The target was a Prevotellaceae lysidine-tRNA(Ile) synthetase C-terminal domain-containing protein, or possibly one domain of it: MHIPETGTYVLSDNLKLKVETEECGDRYEPSRAADCACLDASDIKFPLTLRHIQPGDRFVPFGMTGTKLVSDYLTDRKKNIFEKRAQLVLTDAQQRILWLVGERTDNRFRITPHTQRALRLTLQ

The starting binder was this nanobody (VHH): QVQLVESGGGLVQAGGSLRLSCAASGSNFIPAASGWYRQAPGKQRELVATIEADGSTDYADSVKGRFTISRDNAKNTVYLQMNSLKPEDTAVYYCRHFFPGRNSPLQYWGQGTQVTVSS

Modelled complex:
Amino acid sequence: MHIPETGTYVLSDNLKLKVETEECGDRYEPSRAADCACLDASDIKFPLTLRHIQPGDRFVPFGMTGTKLVSDYLTDRKKNIFEKRAQLVLTDAQQRILWLVGERTDNRFRITPHTQRALRLTLQ
Amino acid sequence: QVQLVESGGGLVQAGGSLRLSCAASGSNFIPAASGWYRQAPGKQRELVATIEADGSTDYADSVKGRFTISRDNAKNTVYLQMNSLKPEDTAVYYCRHFFPGRNSPLQYWGQGTQVTVSS
């Protein structure tokens, strides 16, 4: 699925992804930590891509410094084969993984004090 | 709940100094990062200084060499020492803390303290 701009995208009958941009200023307090992500938008360009995981996918889990295979990350989280097959990732135009959807953001796009514009992602 | 309270603002003559304090209550955790921001009337809020958990600091060009950010973890307090103040430094100063979170930092703002620099 291509995500060309901000908006609300229907993923299934019971699941939507809301994509917003916001200026850095007011506090960000996710009500459900896994269902919400905020990313520094300064280096993120649309369109984004929402797809299932692929063999060899790598990201830097939020709070860590090294790259990790997405498959290894999910195994460490005790995900079974059906959960792995259903796992979505959000990528930018350069195919960098921004968010392991509903699980973990990529640390390269973390919010910092220097962040001026944020991308807010919410599962509904 | 985490609350941030700034203090130390006021009226000062150009060339003078002030020390701002940002005391955090409601958390025993050390922030991953903290910052001072300021907003002058009619302008957007701008970043002034940052300090990270490892002690690394950064400053806006307009305040380098004049302002110093520091932290006292035992008091859960972040400071901004402001020297050689200029009228253009007049603004409401806000502190901000970033605590570890699942997918993004938990962010908190203080309510602000007014700094007025007279010529």

The site combined target strand residues, including Cys36 to Cys38 and Glu103 to Thr105, with nearby loops. The binder's CDR3 lay against the strands, while its Ala33, Leu47, Thr50 and Phe98 gathered around target Pro113. Numbering is sequential along each chain, so these are not Kabat or IMGT positions.

All structures and binding outcomes here were computed, and none was measured. Each design was made from the best one so far, which I'll call the template, and compared with it. Mutations always refer to the binder.

Basically, p.Asn103Tyr pushed predicted binding downward. In CDR3, Asn103 had hydrogen bonded to the backbone of target Ala33, Cys36 and Thr105, whereas the tyrosine version could not be placed reliably. A small amide can both donate and accept hydrogen bonds at close quarters, and a bulky ring probably could not reproduce that arrangement.

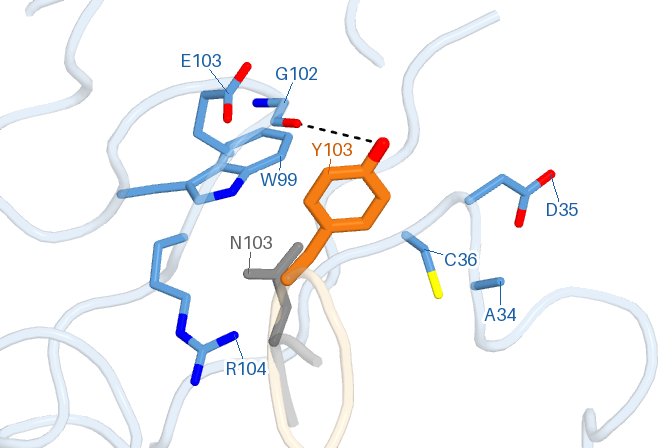
The p.Asn103Tyr mutation near target Ala34, Cys36 and Trp99, with the old side chain gray, the new one orange and target residues blue. The close-ups each come from a single predicted structure, whose polar contacts are dashed; a bond that most other predictions lack is treated as absent in the text.

The modeled complex suggested that p.Ala32Leu with p.Leu106Ile loosened binding versus the template. Ala32 in CDR1 had no consistent target contact, and Leu106 in CDR3 had rested on target Pro30. The double mutant gave no dependable pose, and the contacts did not explain why such modest changes were unfavorable.

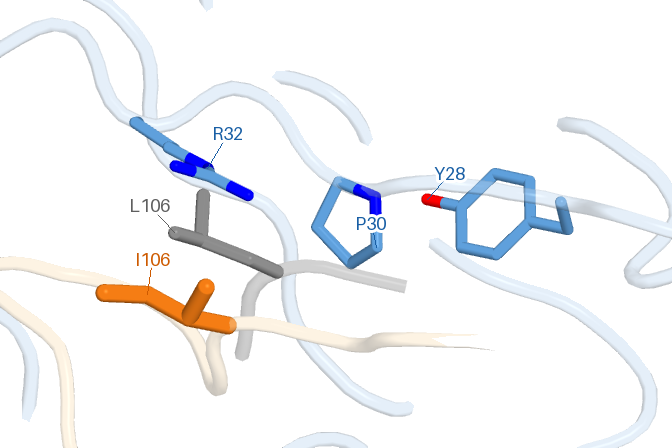
The p.Leu106Ile mutation beside target Tyr28, Pro30 and Arg32.

Computationally, the binder carrying p.Phe98Leu and p.Asn103Met bound less well than the template. Phe98 had covered target Thr112 and Pro113, and leucine offers less surface for that job. Methionine, meanwhile, lacks the amide of Asn103. Either loss could have mattered, but the new pose was too uncertain to tell.

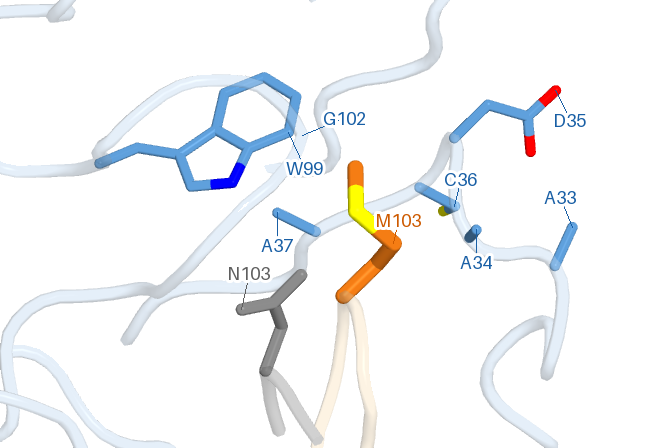
The p.Asn103Met mutation among target Ala33, Cys36, Ala37 and Trp99.

If you made p.Thr50Lys and p.Arg102Val in this binder, predicted binding went down. Thr50 in CDR2 had touched target Pro113, while Arg102 in CDR3 had lain against target Ala33 and Ala34 and formed a salt bridge with Glu103. No trustworthy pose emerged. Lysine may have crowded the proline, or valine may have lacked the necessary reach.

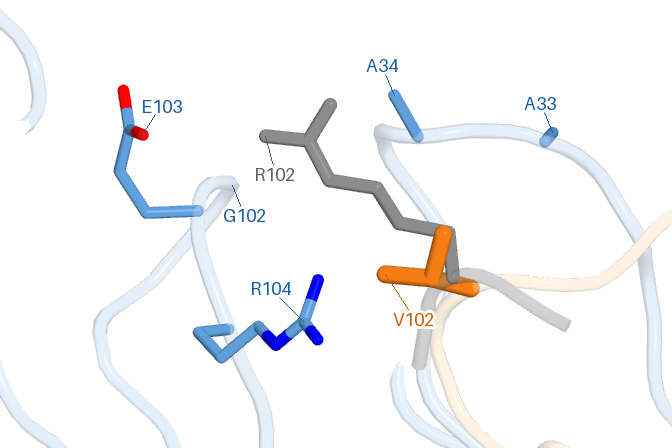
The p.Arg102Val mutation near target Ala34, Glu103 and Arg104.

In the presence of p.Ser104Asp and p.Leu106Ile, modeled binding appeared enhanced, and this design became the template. Ser104 had simply rested against target Cys38. Asp104 kept that contact and added hydrogen bonds to the backbone of target Ser31 and Cys38 and to the Ser31 side chain. Ile106 sat on target Pro30, as leucine had. A carboxylate is a good acceptor for backbone NH and hydroxyl groups, which makes Asp104 a plausible source of the gain, although this comparison did not separate the mutations.

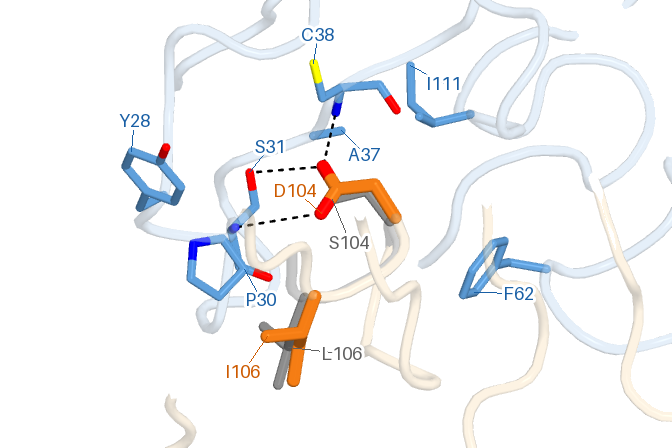
The p.Ser104Asp and p.Leu106Ile mutations with target Pro30, Ser31 and Cys38.

With p.Gln107Leu included, the binder was predicted to underperform this new template by a wide margin. Gln107 in CDR3 had only grazed target Tyr28 and Ile111, yet the leucine version had no reliable placement. Those faint contacts did not account for so large a drop.

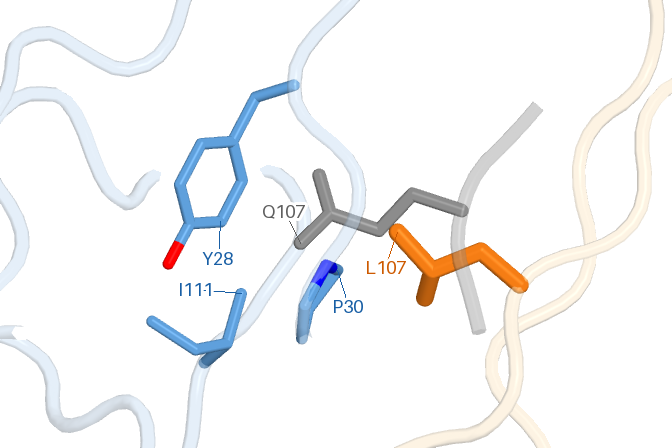
The p.Gln107Leu mutation near target Tyr28, Pro30 and Ile111.

Basically, p.Gly101Arg with p.Ile106Val drove predicted binding sharply downward. Gly101 had brushed target Phe62 and Ile106 had leaned on target Pro30, but the mutant's position was unresolved. Glycine permits backbone turns that other residues resist, and valine is a carbon smaller than isoleucine, so loop strain and thinner packing were both possible causes.

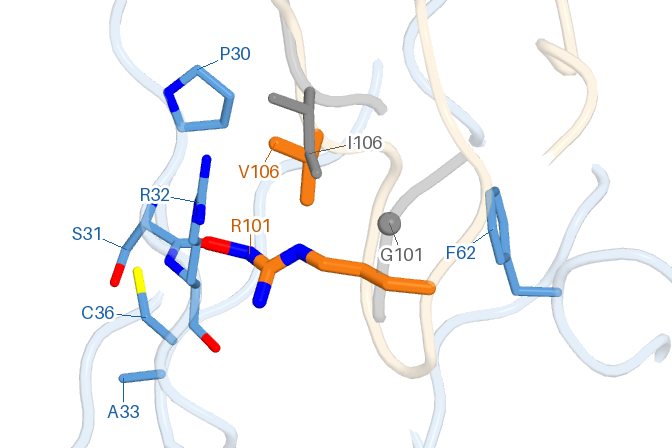
The p.Gly101Arg and p.Ile106Val mutations with target Pro30, Arg32 and Phe62.

The modeling suggested that p.Gln107Trp greatly loosened binding versus the template. Glutamine's light contact with target Tyr28 and Ile111 gave way to an uncertain pose, leaving the cause unclear. Having aromatic and aliphatic neighbors was evidently no guarantee that a large ring would help.

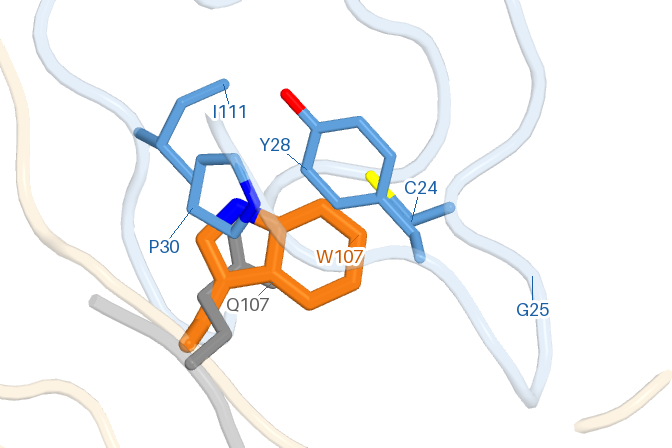
The p.Gln107Trp mutation near target Gly25, Tyr28, Pro30 and Ile111.

Computationally, the binder carrying p.Ala33Lys and p.Asn103Trp bound far less well than the template. Binder Ala33 had sat against target Pro113, and in this template Asn103 had hydrogen bonded to the backbone of target Ala34, Cys36 and Thr105. No convincing complex formed. Both replacements were much larger, so crowding at either spot was plausible.

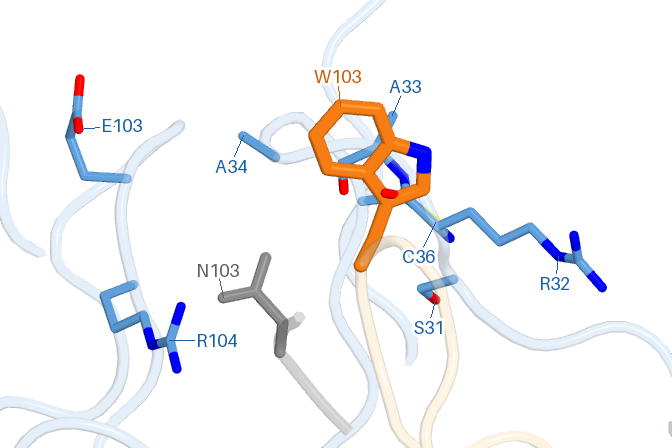
The p.Asn103Trp mutation, overlaid on the template's pose, near target Ala34, Cys36 and Glu103.

If you made p.Ala33Leu and p.Phe98Tyr, expected binding fell steeply. Both original residues had contacted target Pro113, with Phe98 also meeting Thr112, and the mutant could not be positioned with confidence. The space around that proline may have had little room for a branched chain or an added hydroxyl.

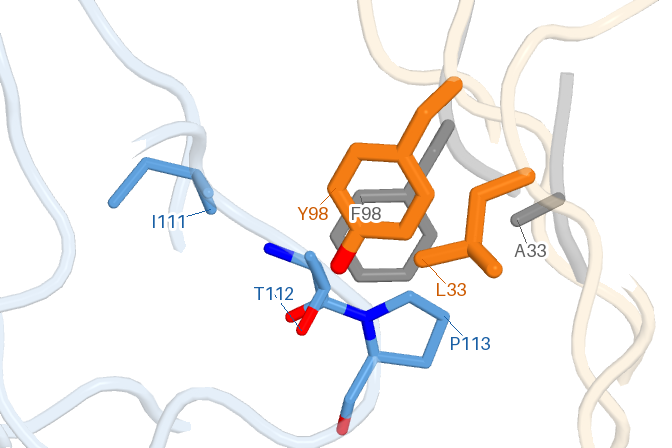
The p.Phe98Tyr and p.Ala33Leu mutations around target Ile111, Thr112 and Pro113.

In the presence of p.Tyr108Ala, computed binding appeared greatly diminished. Tyr108 had only skimmed target Arg32, so lost contact was a poor explanation for the drop or for the unsettled pose. The ring may instead have helped hold CDR3 in shape.

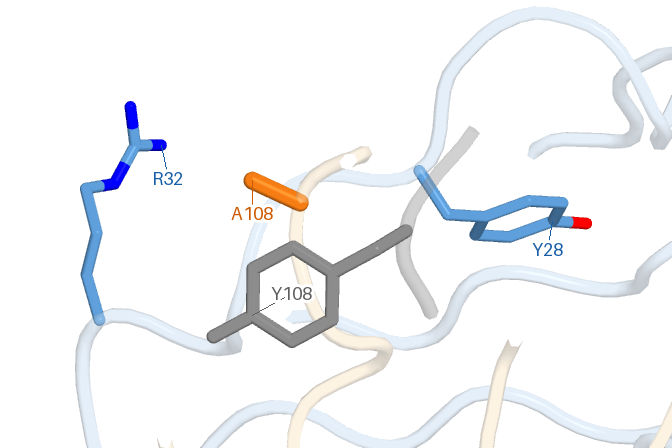
The p.Tyr108Ala mutation beside target Tyr28 and Arg32.

With p.Arg96Asn and p.Arg102Asn included, the binder was expected to trail the template badly. Arg96 had made only glancing contact with target Cys24, Thr112 and Pro113. Arg102 had rested on target Ala34 and hydrogen bonded to the Glu103 backbone, despite lying near the like charge of target Arg104. The mutant had no credible pose, so any relief of that repulsion was apparently outweighed.

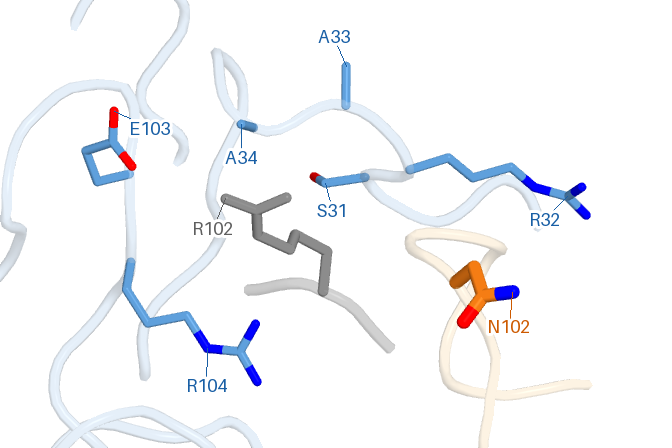
The p.Arg102Asn mutation, overlaid on the template's pose, near target Ala34, Glu103 and Arg104.

Basically, p.Thr50Asn with p.Asn103His sent predicted binding a long way down. These mutations disturbed both the threonine against target Pro113 and the amide facing the target backbone, and the resulting placement was doubtful. Histidine can also donate and accept hydrogen bonds, but its ring spaces those groups differently, which may have spoiled the fit.

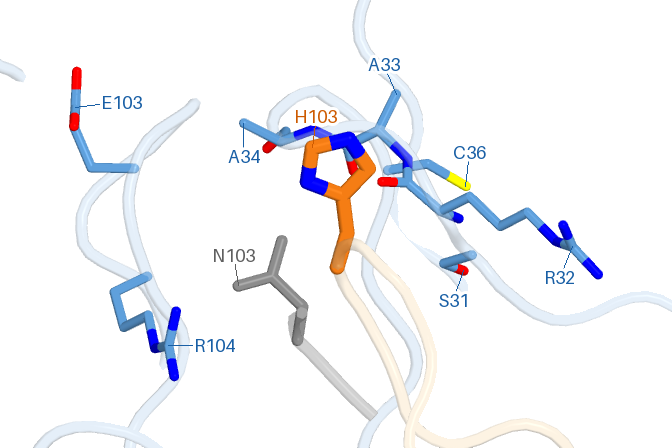
The p.Asn103His mutation, overlaid on the template's pose, near target Ala33, Ala34 and Cys36.

The modeled complex suggested that p.Arg102Tyr with p.Gln107Glu weakened binding severely. Arg102 had engaged target Ala34 and Glu103, while Gln107 had scarcely reached the target. No firm pose replaced those contacts. Removing a positive charge and adding a negative one may have been unhelpful at a site with several acidic residues, though neither mutation could be blamed individually.

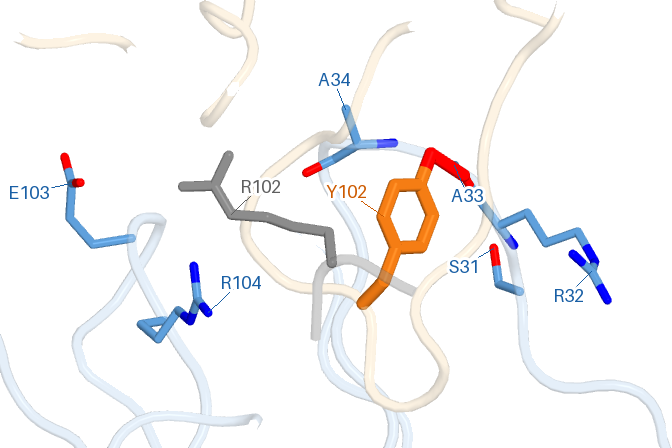
The p.Arg102Tyr mutation beside target Ala34, Glu103 and Arg104.

Computationally, the binder carrying p.Asn103Phe alone compared very unfavorably with the template. A phenyl ring cannot replace asparagine's hydrogen bonds to the target backbone around Ala34, Cys36 and Thr105, and the model found no reliable fit. As with tyrosine, the likely lesson was that this spot needed compact, precisely placed polar groups.

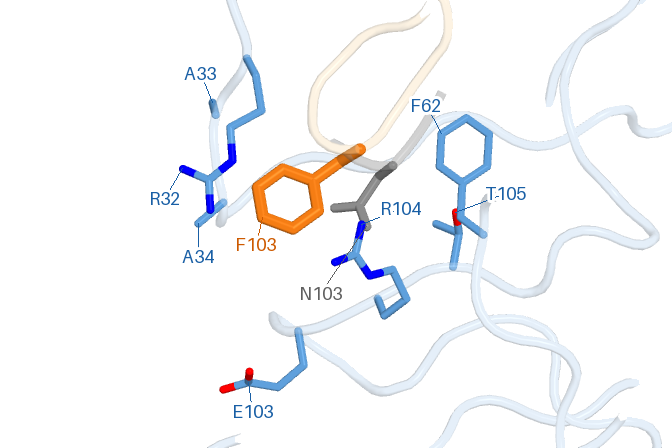
The p.Asn103Phe mutation near target Ala34, Phe62 and Thr105.

If you made p.Tyr108Asn, predicted binding dropped heavily. The tyrosine's marginal contact with target Arg32 again gave way to an ill-defined complex. Since both alanine and a small polar residue failed here, a structural role for the ring seemed plausible, though the target contacts could not establish it.

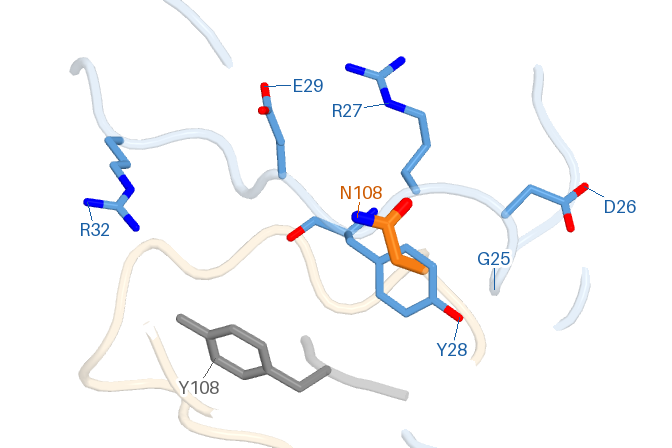
The p.Tyr108Asn mutation, overlaid on the template's pose, near target Tyr28, Glu29 and Arg32.

In the presence of p.Ala32Leu, modeled binding appeared enhanced, and the mutation joined the template. Where alanine had made no steady contact, leucine just reached target Phe62. Elsewhere, binder Arg102 gained packing against target Ala33, while binder Tyr37 lost its packing against target Pro113. Extending a nonpolar chain toward an aromatic ring probably helped. This design differed from the unsuccessful p.Ala32Leu and p.Leu106Ile pair only by Asp104, so the aspartate was beneficial in that background.

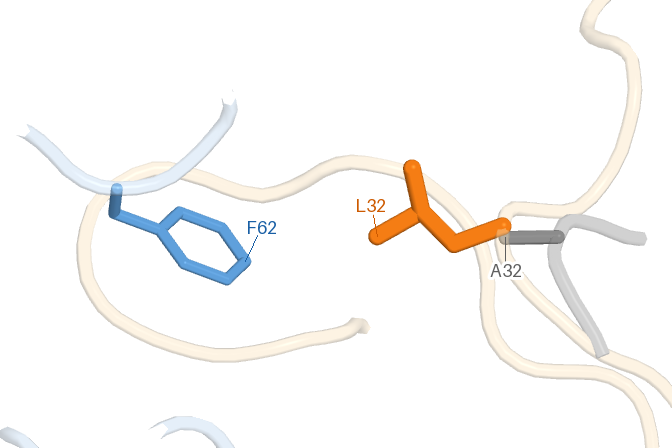
The p.Ala32Leu mutation beside target Phe62.

With p.Asp104Ser and p.Gln107Leu included, the binder was predicted to outbind the template by a wide margin, and both were kept. The restored serine retained aspartate's hydrogen bond to the target Cys38 backbone but lost its packing there. Leu107 traded glutamine's faint contacts for packing against target Pro30, a natural partner for a nonpolar side chain. Binder Phe98 also picked up target Ile111, and Asn103 gained a hydrogen bond to target Trp99. In exchange, binder Tyr37 lost its hydrogen bond to the target Pro113 backbone, and Arg102 came off target Ala33. Since Leu107 had fared very poorly alongside Ala32 and Asp104, its value apparently depended on how the surrounding loops settled.

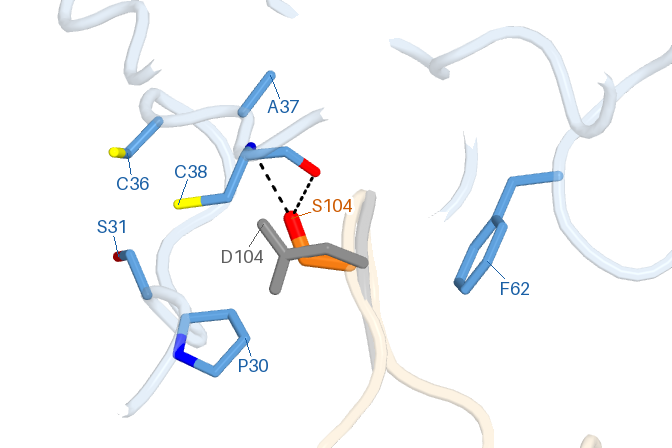
The p.Asp104Ser mutation near target Ser31, Cys36, Ala37 and Cys38.

That design was the best overall, with a confidently modeled interface and much better predicted binding than the start. Its net mutations were p.Ala32Leu, p.Leu106Ile and p.Gln107Leu, giving this sequence: QVQLVESGGGLVQAGGSLRLSCAASGSNFIPLASGWYRQAPGKQRELVATIEADGSTDYADSVKGRFTISRDNAKNTVYLQMNSLKPEDTAVYYCRHFFPGRNSPILYWGQGTQVTVSS

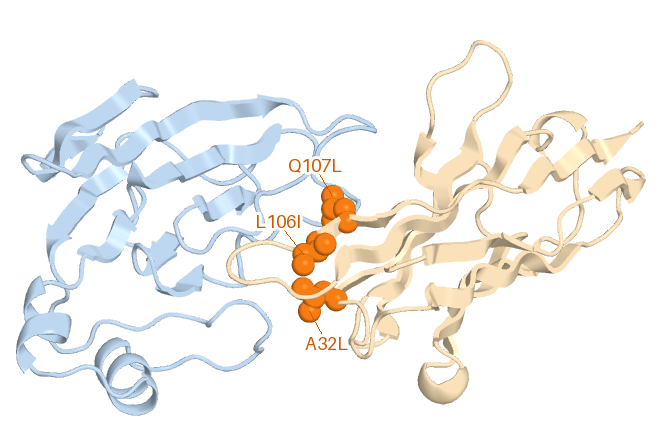
The whole final complex, with the target pale blue, the binder pale orange and side chains that differ from the start as orange spheres.

For this target, the predictions favored a CDR3 that hydrogen bonded to exposed target backbone. Binder Asn103 was the clearest case, since every design replacing it did worse. Next door, Ser104 or Asp104 supplied a short polar group for the target Cys38 backbone. Arg102 also looked worth keeping, although it was only ever changed alongside another residue.

Around that polar center, the predictions favored nonpolar packing: binder Leu32 and Pro105 on target Phe62, Ile106 along target Arg32, and Leu107 on target Pro30. Binder Ala33, Leu47, Thr50 and Phe98 surrounded target Pro113. The final model also paired binder Arg45 with target Asp26, Glu52 with target Arg110, and Asp58 with target His114, though no mutation tested these polar contacts.

In the binder, the predictions argued against bulkier residues at 103 and against losing the ring at 108, and less directly against enlarging 33, 50 or 101. They also argued against judging a mutation in just one background. Leu32 with Ile106 fell below the starting design, yet adding only Leu107 to that pair gave the best one, so the favored choice was those three together, with serine at 104.